Scientist: The target is the chaperone NapD: MNMYSLVVRALPDKMALVRQQLLTVPGLELHQEHEGRLIVTVEDVPGYRTSEALTAIQSFDGIISTTLAYEYCDDEQ

The starting nanobody, numbered sequentially along its chain, is: QVQLVESGGGSVQAGGSLRLSCAASGSPLSDFVMGWYRQAPGKQRELVAAIADNGVTNYADFVKGRFTISRDNAKNTVYLQMNSLKPEDTAVYYCKAGKFPSAGSVKEAAYWGQGTQVTVSS

Backbone model:
């Protein structure tokens, strides 16, 4: 199983739209919003991989950048 | 404050189609990200599809193009068109409405319907 911590930067006037789009991503949690930065985590869930979550987030309307802060990979079958 | 009522479930043979509807009352859907989830006996509830107000969608891997989520904000309703149904799709299907209740909030407010049974026989 994989879990990623991301810093998502968004255009100021599209922040509400970016936050809404985040709710379409299963396994995502929003932890903090500060000065145009959103700190989120994504983890594998049944039927939806973290790689798909990363791709979806990068395609959102209003995104400036998506930066990986760190990655966890648990030993799991 | 938001009430969600699913309909359109039922029994169908494998390869068949069903269209689920979720009617919302109490608040306009334009404030919400809408989703369909399902739960089979003994399994965890899992995402089927989600749609934001701007039309961005996400689908679970198992959907593989067979289902389509859509929304009609004028009717305050969200739909799931389910084609090429398989016995593995047998589950209770739930409608979900989610939003962040205020700017700066990090906690989702989520509302769920009661569910509608979908049964697919081989």
């Amino acid at each position: 199983m994989n879990m990623y911590s991301l810093v998502v930067r968004a255009l100021p006037d599209k922040m509400a739209l970016v936050r809404q789009q985040l709710l379409t991503v299963p396994g995502l949690e929003l932890h903090q919003e500060h000065e145009g930065r959103l700190i989120v985590t994504v983890e594998d869930v049944p039927g939806y991989r973290t790689s798909e979550a990363l791709t979806a987030i990068q395609s959102f309307d209003g995104i400036i950048s998506t930066t990986l802060a760190y990655e966890y990979c648990d030993d799991e079958q | 404050q938001v009430q969600l009522v699913e309909s359109g479930g039922g029994s169908v043979q494998a390869g068949g189609s069903l269209r689920l509807s979720c009617a919302a009352s109490g608040s306009p859907l334009s404030d919400f990200v809408m989703g369909w989830y399902r739960q089979a006996p003994g399994k965890q509830r899992e995402l089927v599809a989600a749609i934001a107000d701007n039309g961005v969608t996400n689908y679970a891997d198992f959907v593989k193009g067979r289902f389509t989520i859509s929304r009609d904000n004028a009717k305050n309703t969200v739909y799931l068109q389910m084609n090429s149904l398989k016995p593995e799709d047998t589950a209770v299907y739930y409608c979900k409405a989610g939003k962040f209740p205020s700017a700066g909030s990090v906690k989702e407010a989520a509302y769920w319907g009661q569910g509608t049974q979908v049964t697919v026989s081989s």

All structures and binding effects here are model predictions, so experiments might show something different.

The first variant is I51->L + D53->S + K99->R + S102->K. The binder's D53 backbone hydrogen-bonds to target Q20, while I51, K99 and S102 graze target T24, L23 and R19, respectively. Is it predicted to bind more strongly or weakly than the start?

Colleague: Far more weakly, so the start remains our reference. No reliable bound structure emerges to explain why.

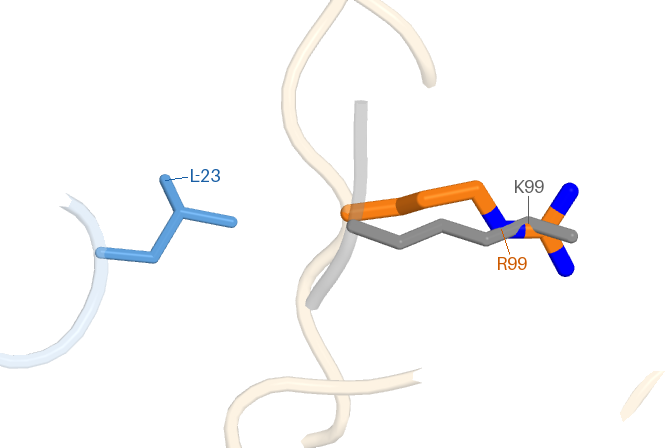
K99->R overlaid on the reference pose near target L23, with the old side chain gray, the new one orange and target residues blue. These views use one predicted model apiece and draw its polar contacts as dashes; the text follows the consensus of the predictions, so the two can differ.

Scientist: Binder F100 rests against target R19, L23 and L30, and D53 has that backbone bond. What does D53->W + F100->W do to predicted affinity?

Colleague: Reduces it sharply, leaving no convincing placement. Two bulky indole rings may be too much together, though either alone might fit.

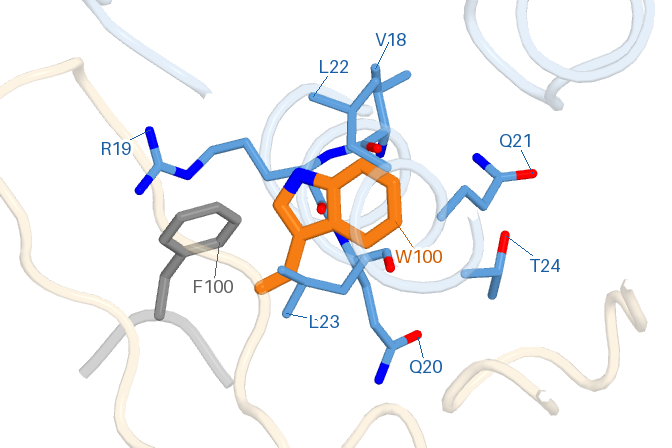
F100->W overlaid on the reference pose beside target residues V18 through T24.

Scientist: Binder P28 has no lasting target contact, and the S105 backbone bonds to target R19. Tighter or looser binding after P28->T + S105->A?

Colleague: Tighter in the prediction, making this the reference. A105 keeps the bond, which needs no serine hydroxyl, and T28 still has no steady partner. The contacts don't explain the gain.

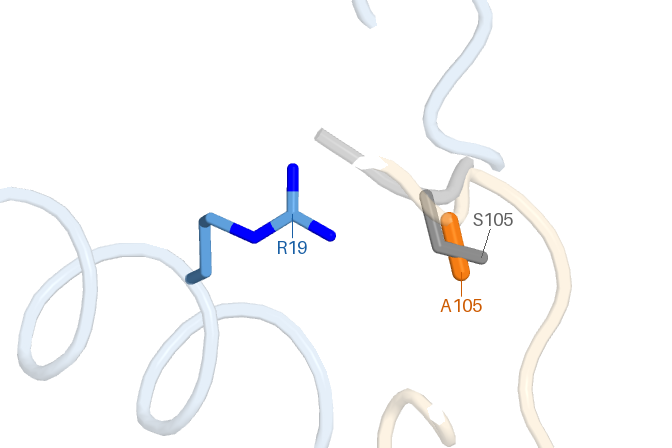
S105->A beside target R19.

Scientist: Binder V33 sits against target Q20, L23 and T24, while Y59 brushes target Y48 and E52. Is binding impaired by V33->A + Y59->F?

Colleague: Not at all; predicted binding is enhanced, and both mutations carry forward. A33 keeps Q20 and L23 but releases T24, while F59 stays peripheral. Binder S30 gains a backbone bond to target Q20, and binder N54 now packs against and bonds to target Q21, although framework E46 loses target P46. The smaller alanine may let neighbouring loops settle against the target helix, but its effect isn't isolated.

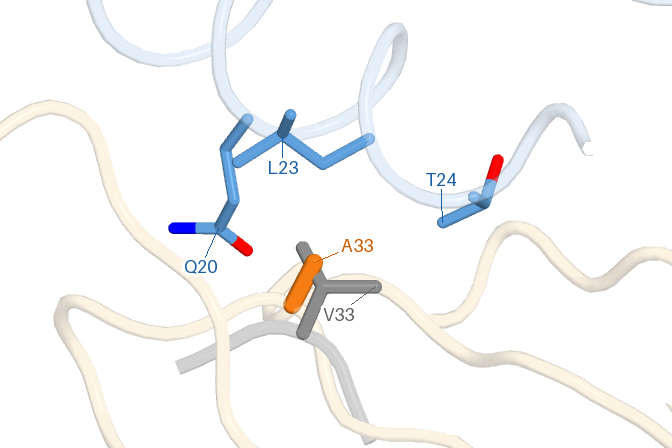
V33->A with target Q20, L23 and T24.

Scientist: Binder N54 also touches target L17, and F32 in CDR1 skims target Q20. For F32->N + N54->T, which way does binding move, if at all?

Colleague: Steeply downward in the model, with no dependable pose. Branched threonine may be unable to reproduce asparagine's bond to target Q21, or CDR1 may need its aromatic ring.

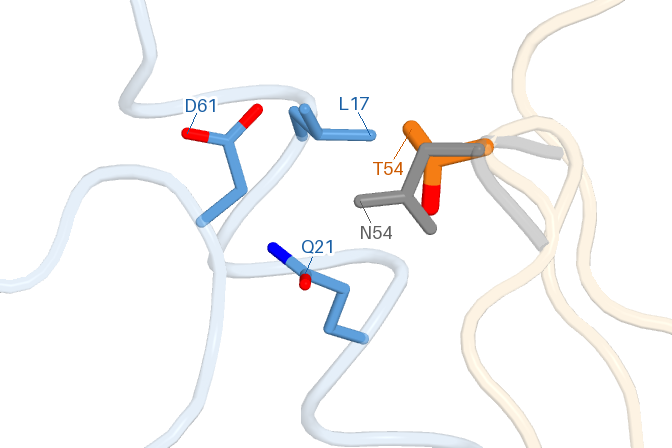
N54->T overlaid on the reference pose near target L17, Q21 and D61.

Scientist: In the binder's CDR3, E108 leans on target L23 and S102 grazes target R19. Does S102->G + E108->D weaken binding?

Colleague: Yes, the predicted loss is large. G102 stays marginal, and D108 loses steady contact. Binder F100 also loses target L23, A105 its bond to target R19, and V106 its packing with target L30. A shorter side chain and a flexible glycine may together unsettle the loop.

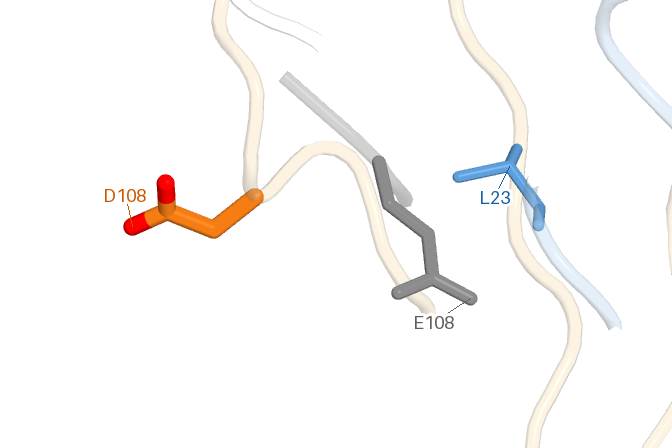
E108->D beside target L23.

Scientist: Binder A33 and E108 both contact target L23, and A33 also meets target Q20. Is A33->V + E108->L a stronger or weaker binder than the reference?

Colleague: Much weaker, by prediction, and its placement is uncertain. Valine was accommodated in the starting design, which casts some suspicion on leucine. A hydrophobic neighbour doesn't guarantee that a branched hydrophobic replacement fits.

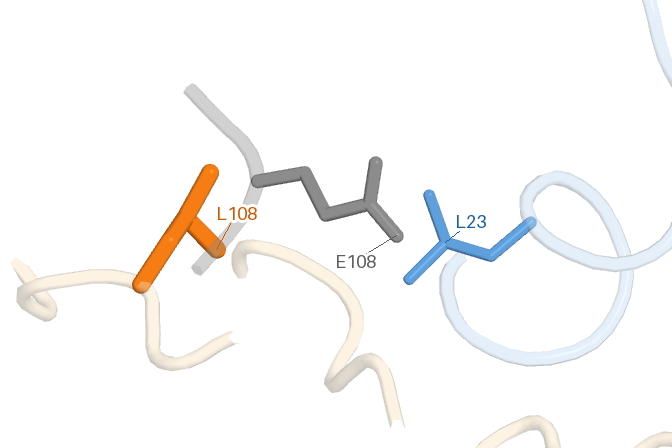
E108->L overlaid on the reference pose near target L23.

Scientist: Binder N58 in CDR2 packs against and hydrogen-bonds to target T24 and Y48, including T24's backbone. Binder F32 only skims target Q20. What does F32->I + N58->T do to affinity?

Colleague: Greatly reduces the expected affinity, with no clear binding mode. Threonine probably cannot span the bonds made by asparagine's amide, though the lost ring could also matter.

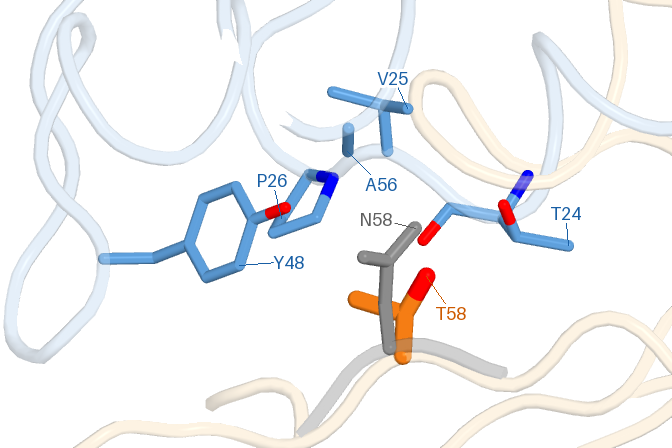
N58->T overlaid on the reference pose near target T24, P26 and Y48.

Scientist: Binder K99 lightly touches target L23, as G104 does target R19 and E33. Tighter or looser after K99->D + G104->Y?

Colleague: Far looser, as modelled, without a trustworthy complex. Those faint contacts explain little; reversing a charge or replacing glycine with a large ring might distort CDR3.

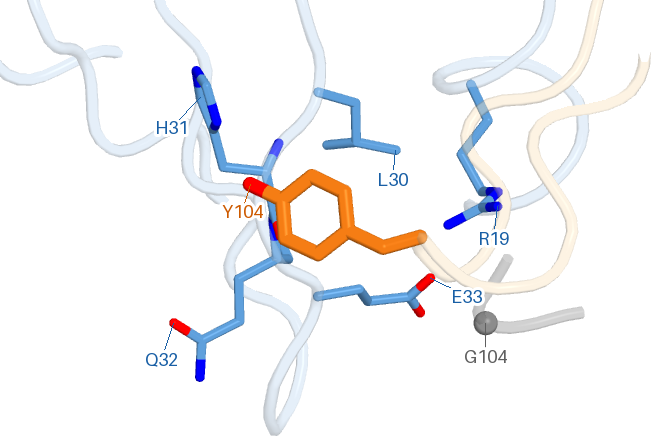
G104->Y overlaid on the reference pose near target R19 and L30 through E33.

Scientist: Take F32->W + N58->S + G98->R + F100->N. Binder F32 and G98 graze target Q20 and L23, N58 bonds to target T24 and Y48, and F100 covers target R19, L23 and L30. Is binding impaired?

Colleague: Yes, severely in the prediction, and no pose is credible. Shortening a hydrogen-bonding residue while putting polar groups beside the target's leucines plausibly undermines two contact areas at once.

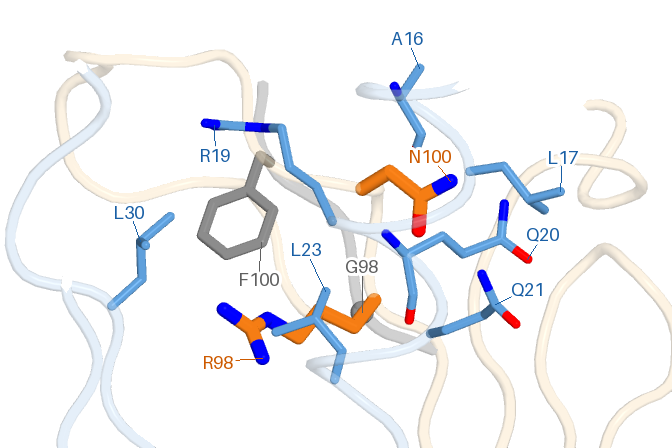
G98->R + F100->N overlaid on the reference pose near target R19, Q20, L23 and L30.

Scientist: Binder D31 just reaches target Q20, and G104 lies by target R19 and E33. For D31->V + G104->E, what is the direction of any change?

Colleague: Downward: computed binding deteriorates greatly, with no settled pose. Glutamate could pair with R19, but might instead be repelled by E33. The valine's share is unknown.

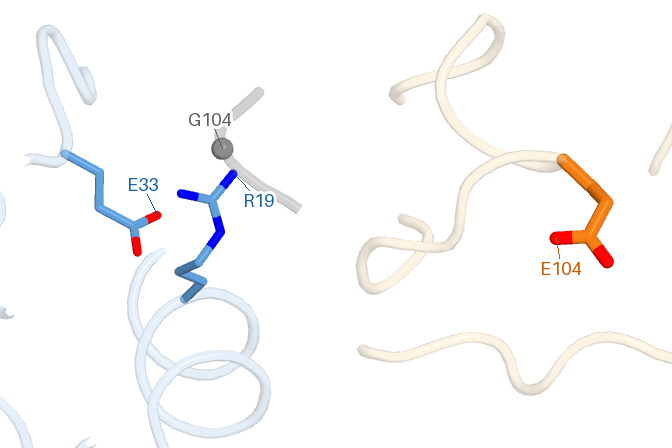
G104->E overlaid on the reference pose near target R19 and E33.

Scientist: The binder's S30 backbone bonds to target Q20, and G98 brushes target L23. Does S30->D + G98->D weaken binding?

Colleague: Yes, by a wide predicted margin. D98 packs against L23 and binder A52 gains Q20, but D30 disengages. Binder A105 loses its bond to target R19, and V106 leaves target L30 and H31. A carboxylate beside leucine may be costly enough to shift CDR3.

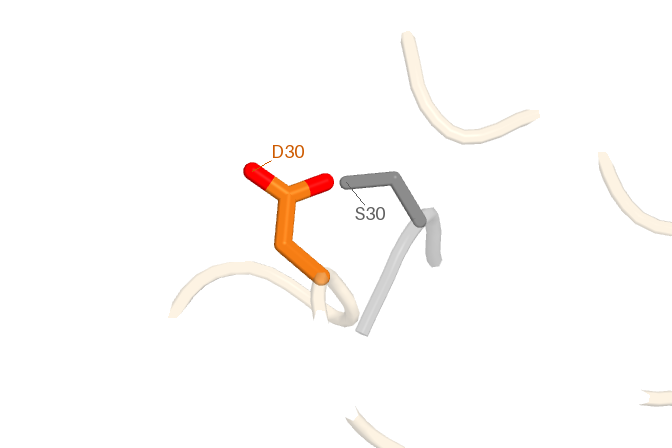
S30->D, with no target residue close enough to draw.

Scientist: Consider V56->F + G98->Q + F100->W + G104->N. Binder V56 touches target F60, F100 covers target R19, L23 and L30, and the glycines graze target L23, R19 and E33. Stronger or weaker than the reference?

Colleague: Stronger, the model predicts, so this becomes the reference. F56 spreads across target Q21, S59 and F60. Q98 packs against target L23, and N104 only skims target R19. W100 keeps the old ring's partners, adds target L22, and hydrogen-bonds to R19's backbone.

Elsewhere, binder F32 replaces S30 in bonding to target Q20, and the binder's D61 backbone bonds to target E52. Binder N54 loses its bond to target Q21, and N58 loses one to target T24. Fuller packing probably outweighs these losses, although no single mutation can be credited. Since tryptophan fits at 100 here, D53->W looks the likelier problem in the earlier pair.

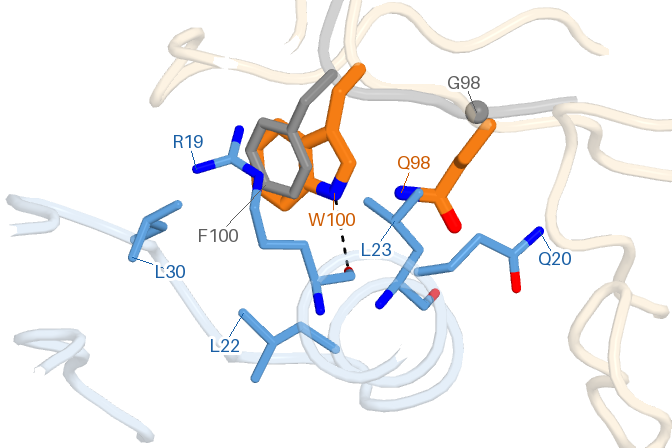
F100->W + G98->Q with target R19, Q20, L22, L23 and L30.

Scientist: Binder A103 and A105 both bond to target R19 through their backbones. What does A103->I + A105->S do to affinity?

Colleague: Leaves predicted affinity about the same, so the reference stands. S105 retains its bond, while I103 merely brushes target R19 and E33. The bond from 103 seems dispensable here.

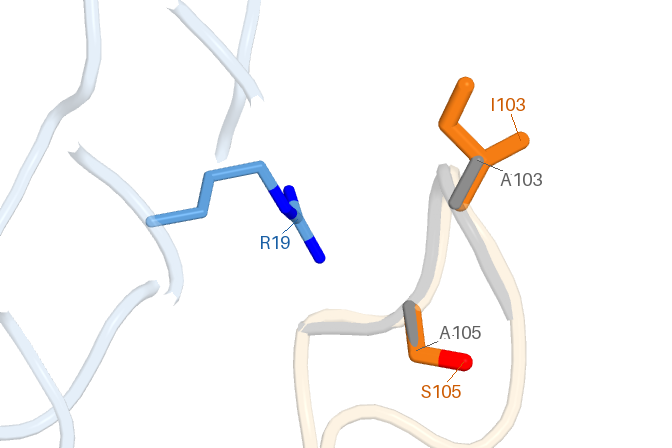
A103->I + A105->S beside target R19.

Scientist: Binder F59 skims target Y48 and E52, and A105 bonds to target R19. Tighter or looser after F59->Y + A105->S?

Colleague: Neither, really, in the prediction, and we keep the reference. Both positions retain their contacts. These are reversions, hinting that V33->A and P28->T mattered more in their respective pairs, though the surrounding sequence has since changed.

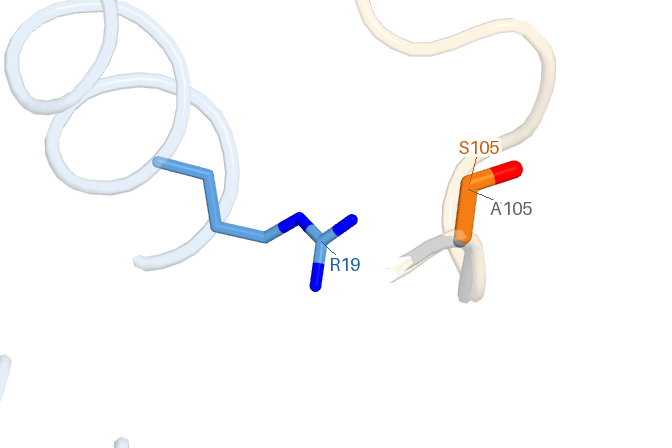
A105->S beside target R19.

Scientist: Binder F56 covers target Q21, S59 and F60; W100 and A103 bond to target R19, with W100 also against the leucines; and V106 meets target L30 and H31. Is binding impaired by F56->S + W100->V + A103->Y + V106->L?

Colleague: Yes, modelled binding is badly impaired, with no reliable arrangement. Removing two broadly packed aromatic rings is a likely cause, though the enlarged residues could also interfere.

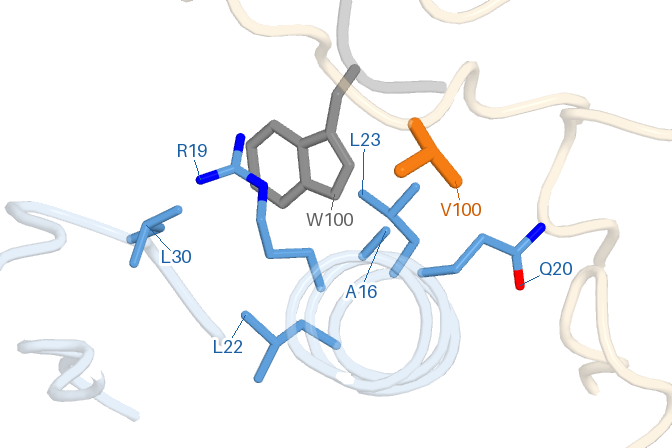
W100->V overlaid on the reference pose near target R19, L22, L23 and L30.

Scientist: The binder's F32 backbone bonds to target Q20, and V106 rests on the target strand at L30 and H31. Does F32->T + V106->F weaken binding?

Colleague: Yes, greatly, according to the prediction. F106 keeps both partners and adds target Q32, but T32 loses the bond. The F32 ring may hold CDR1 in shape. Every variant replacing it fares poorly, although each carries other mutations.

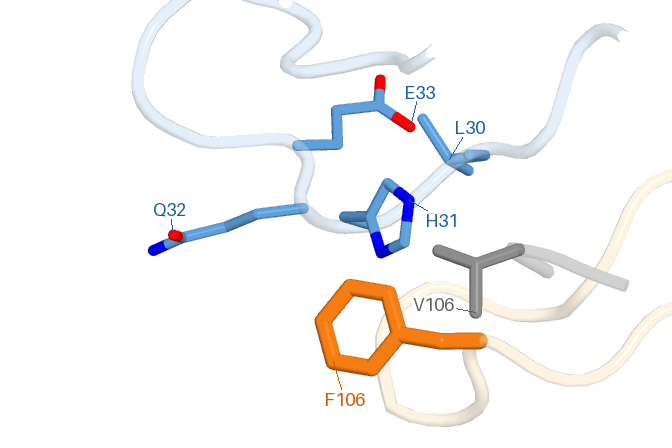
V106->F with target L30, H31, Q32 and E33.

Scientist: Which design comes out best overall?

Colleague: The one carrying P28->T + V33->A + V56->F + Y59->F + G98->Q + F100->W + G104->N + S105->A. It has a confidently modelled interface and is predicted to bind far better than the start: QVQLVESGGGSVQAGGSLRLSCAASGSTLSDFAMGWYRQAPGKQRELVAAIADNGFTNFADFVKGRFTISRDNAKNTVYLQMNSLKPEDTAVYYCKAQKWPSANAVKEAAYWGQGTQVTVSS

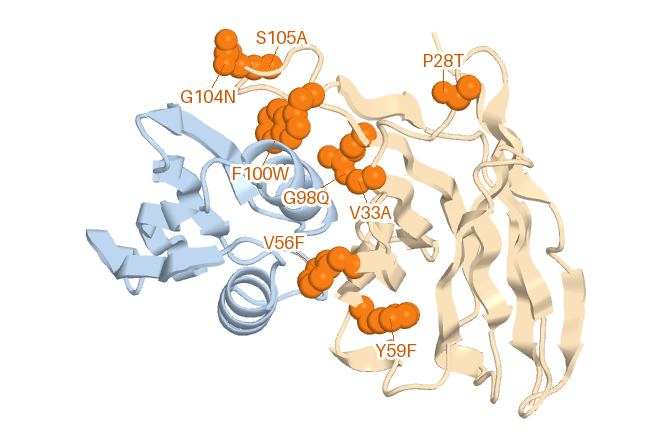
The whole final complex, with the target pale blue, the binder pale orange and side chains differing from the start as orange spheres.

Scientist: What does this target want from a binder?

Colleague: The predictions favor close packing around its R19 to T24 helix and neighbouring L30. On the binder, that means a large aromatic at 100, with tryptophan offering an extra hydrogen bond, and small A33, neutral Q98 and long E108 gathered around target L23. In CDR2, they favor aromatic F56 against target Q21 and F60, N54 by target L17, and the N58 amide bridging target T24 and Y48. Compact V106 covers the target strand, while framework L47 meets target P26 and Y48.

They also favor preserving the loop shapes that present backbone bonds from binder 32 and 53 to target Q20, and from 105 to target R19. They argue against replacing F32 or N58, shrinking the aromatics, putting a charge at 98, or placing tyrosine or glutamate at 104. Because the mutations come in groups, each of these preferences remains an inference.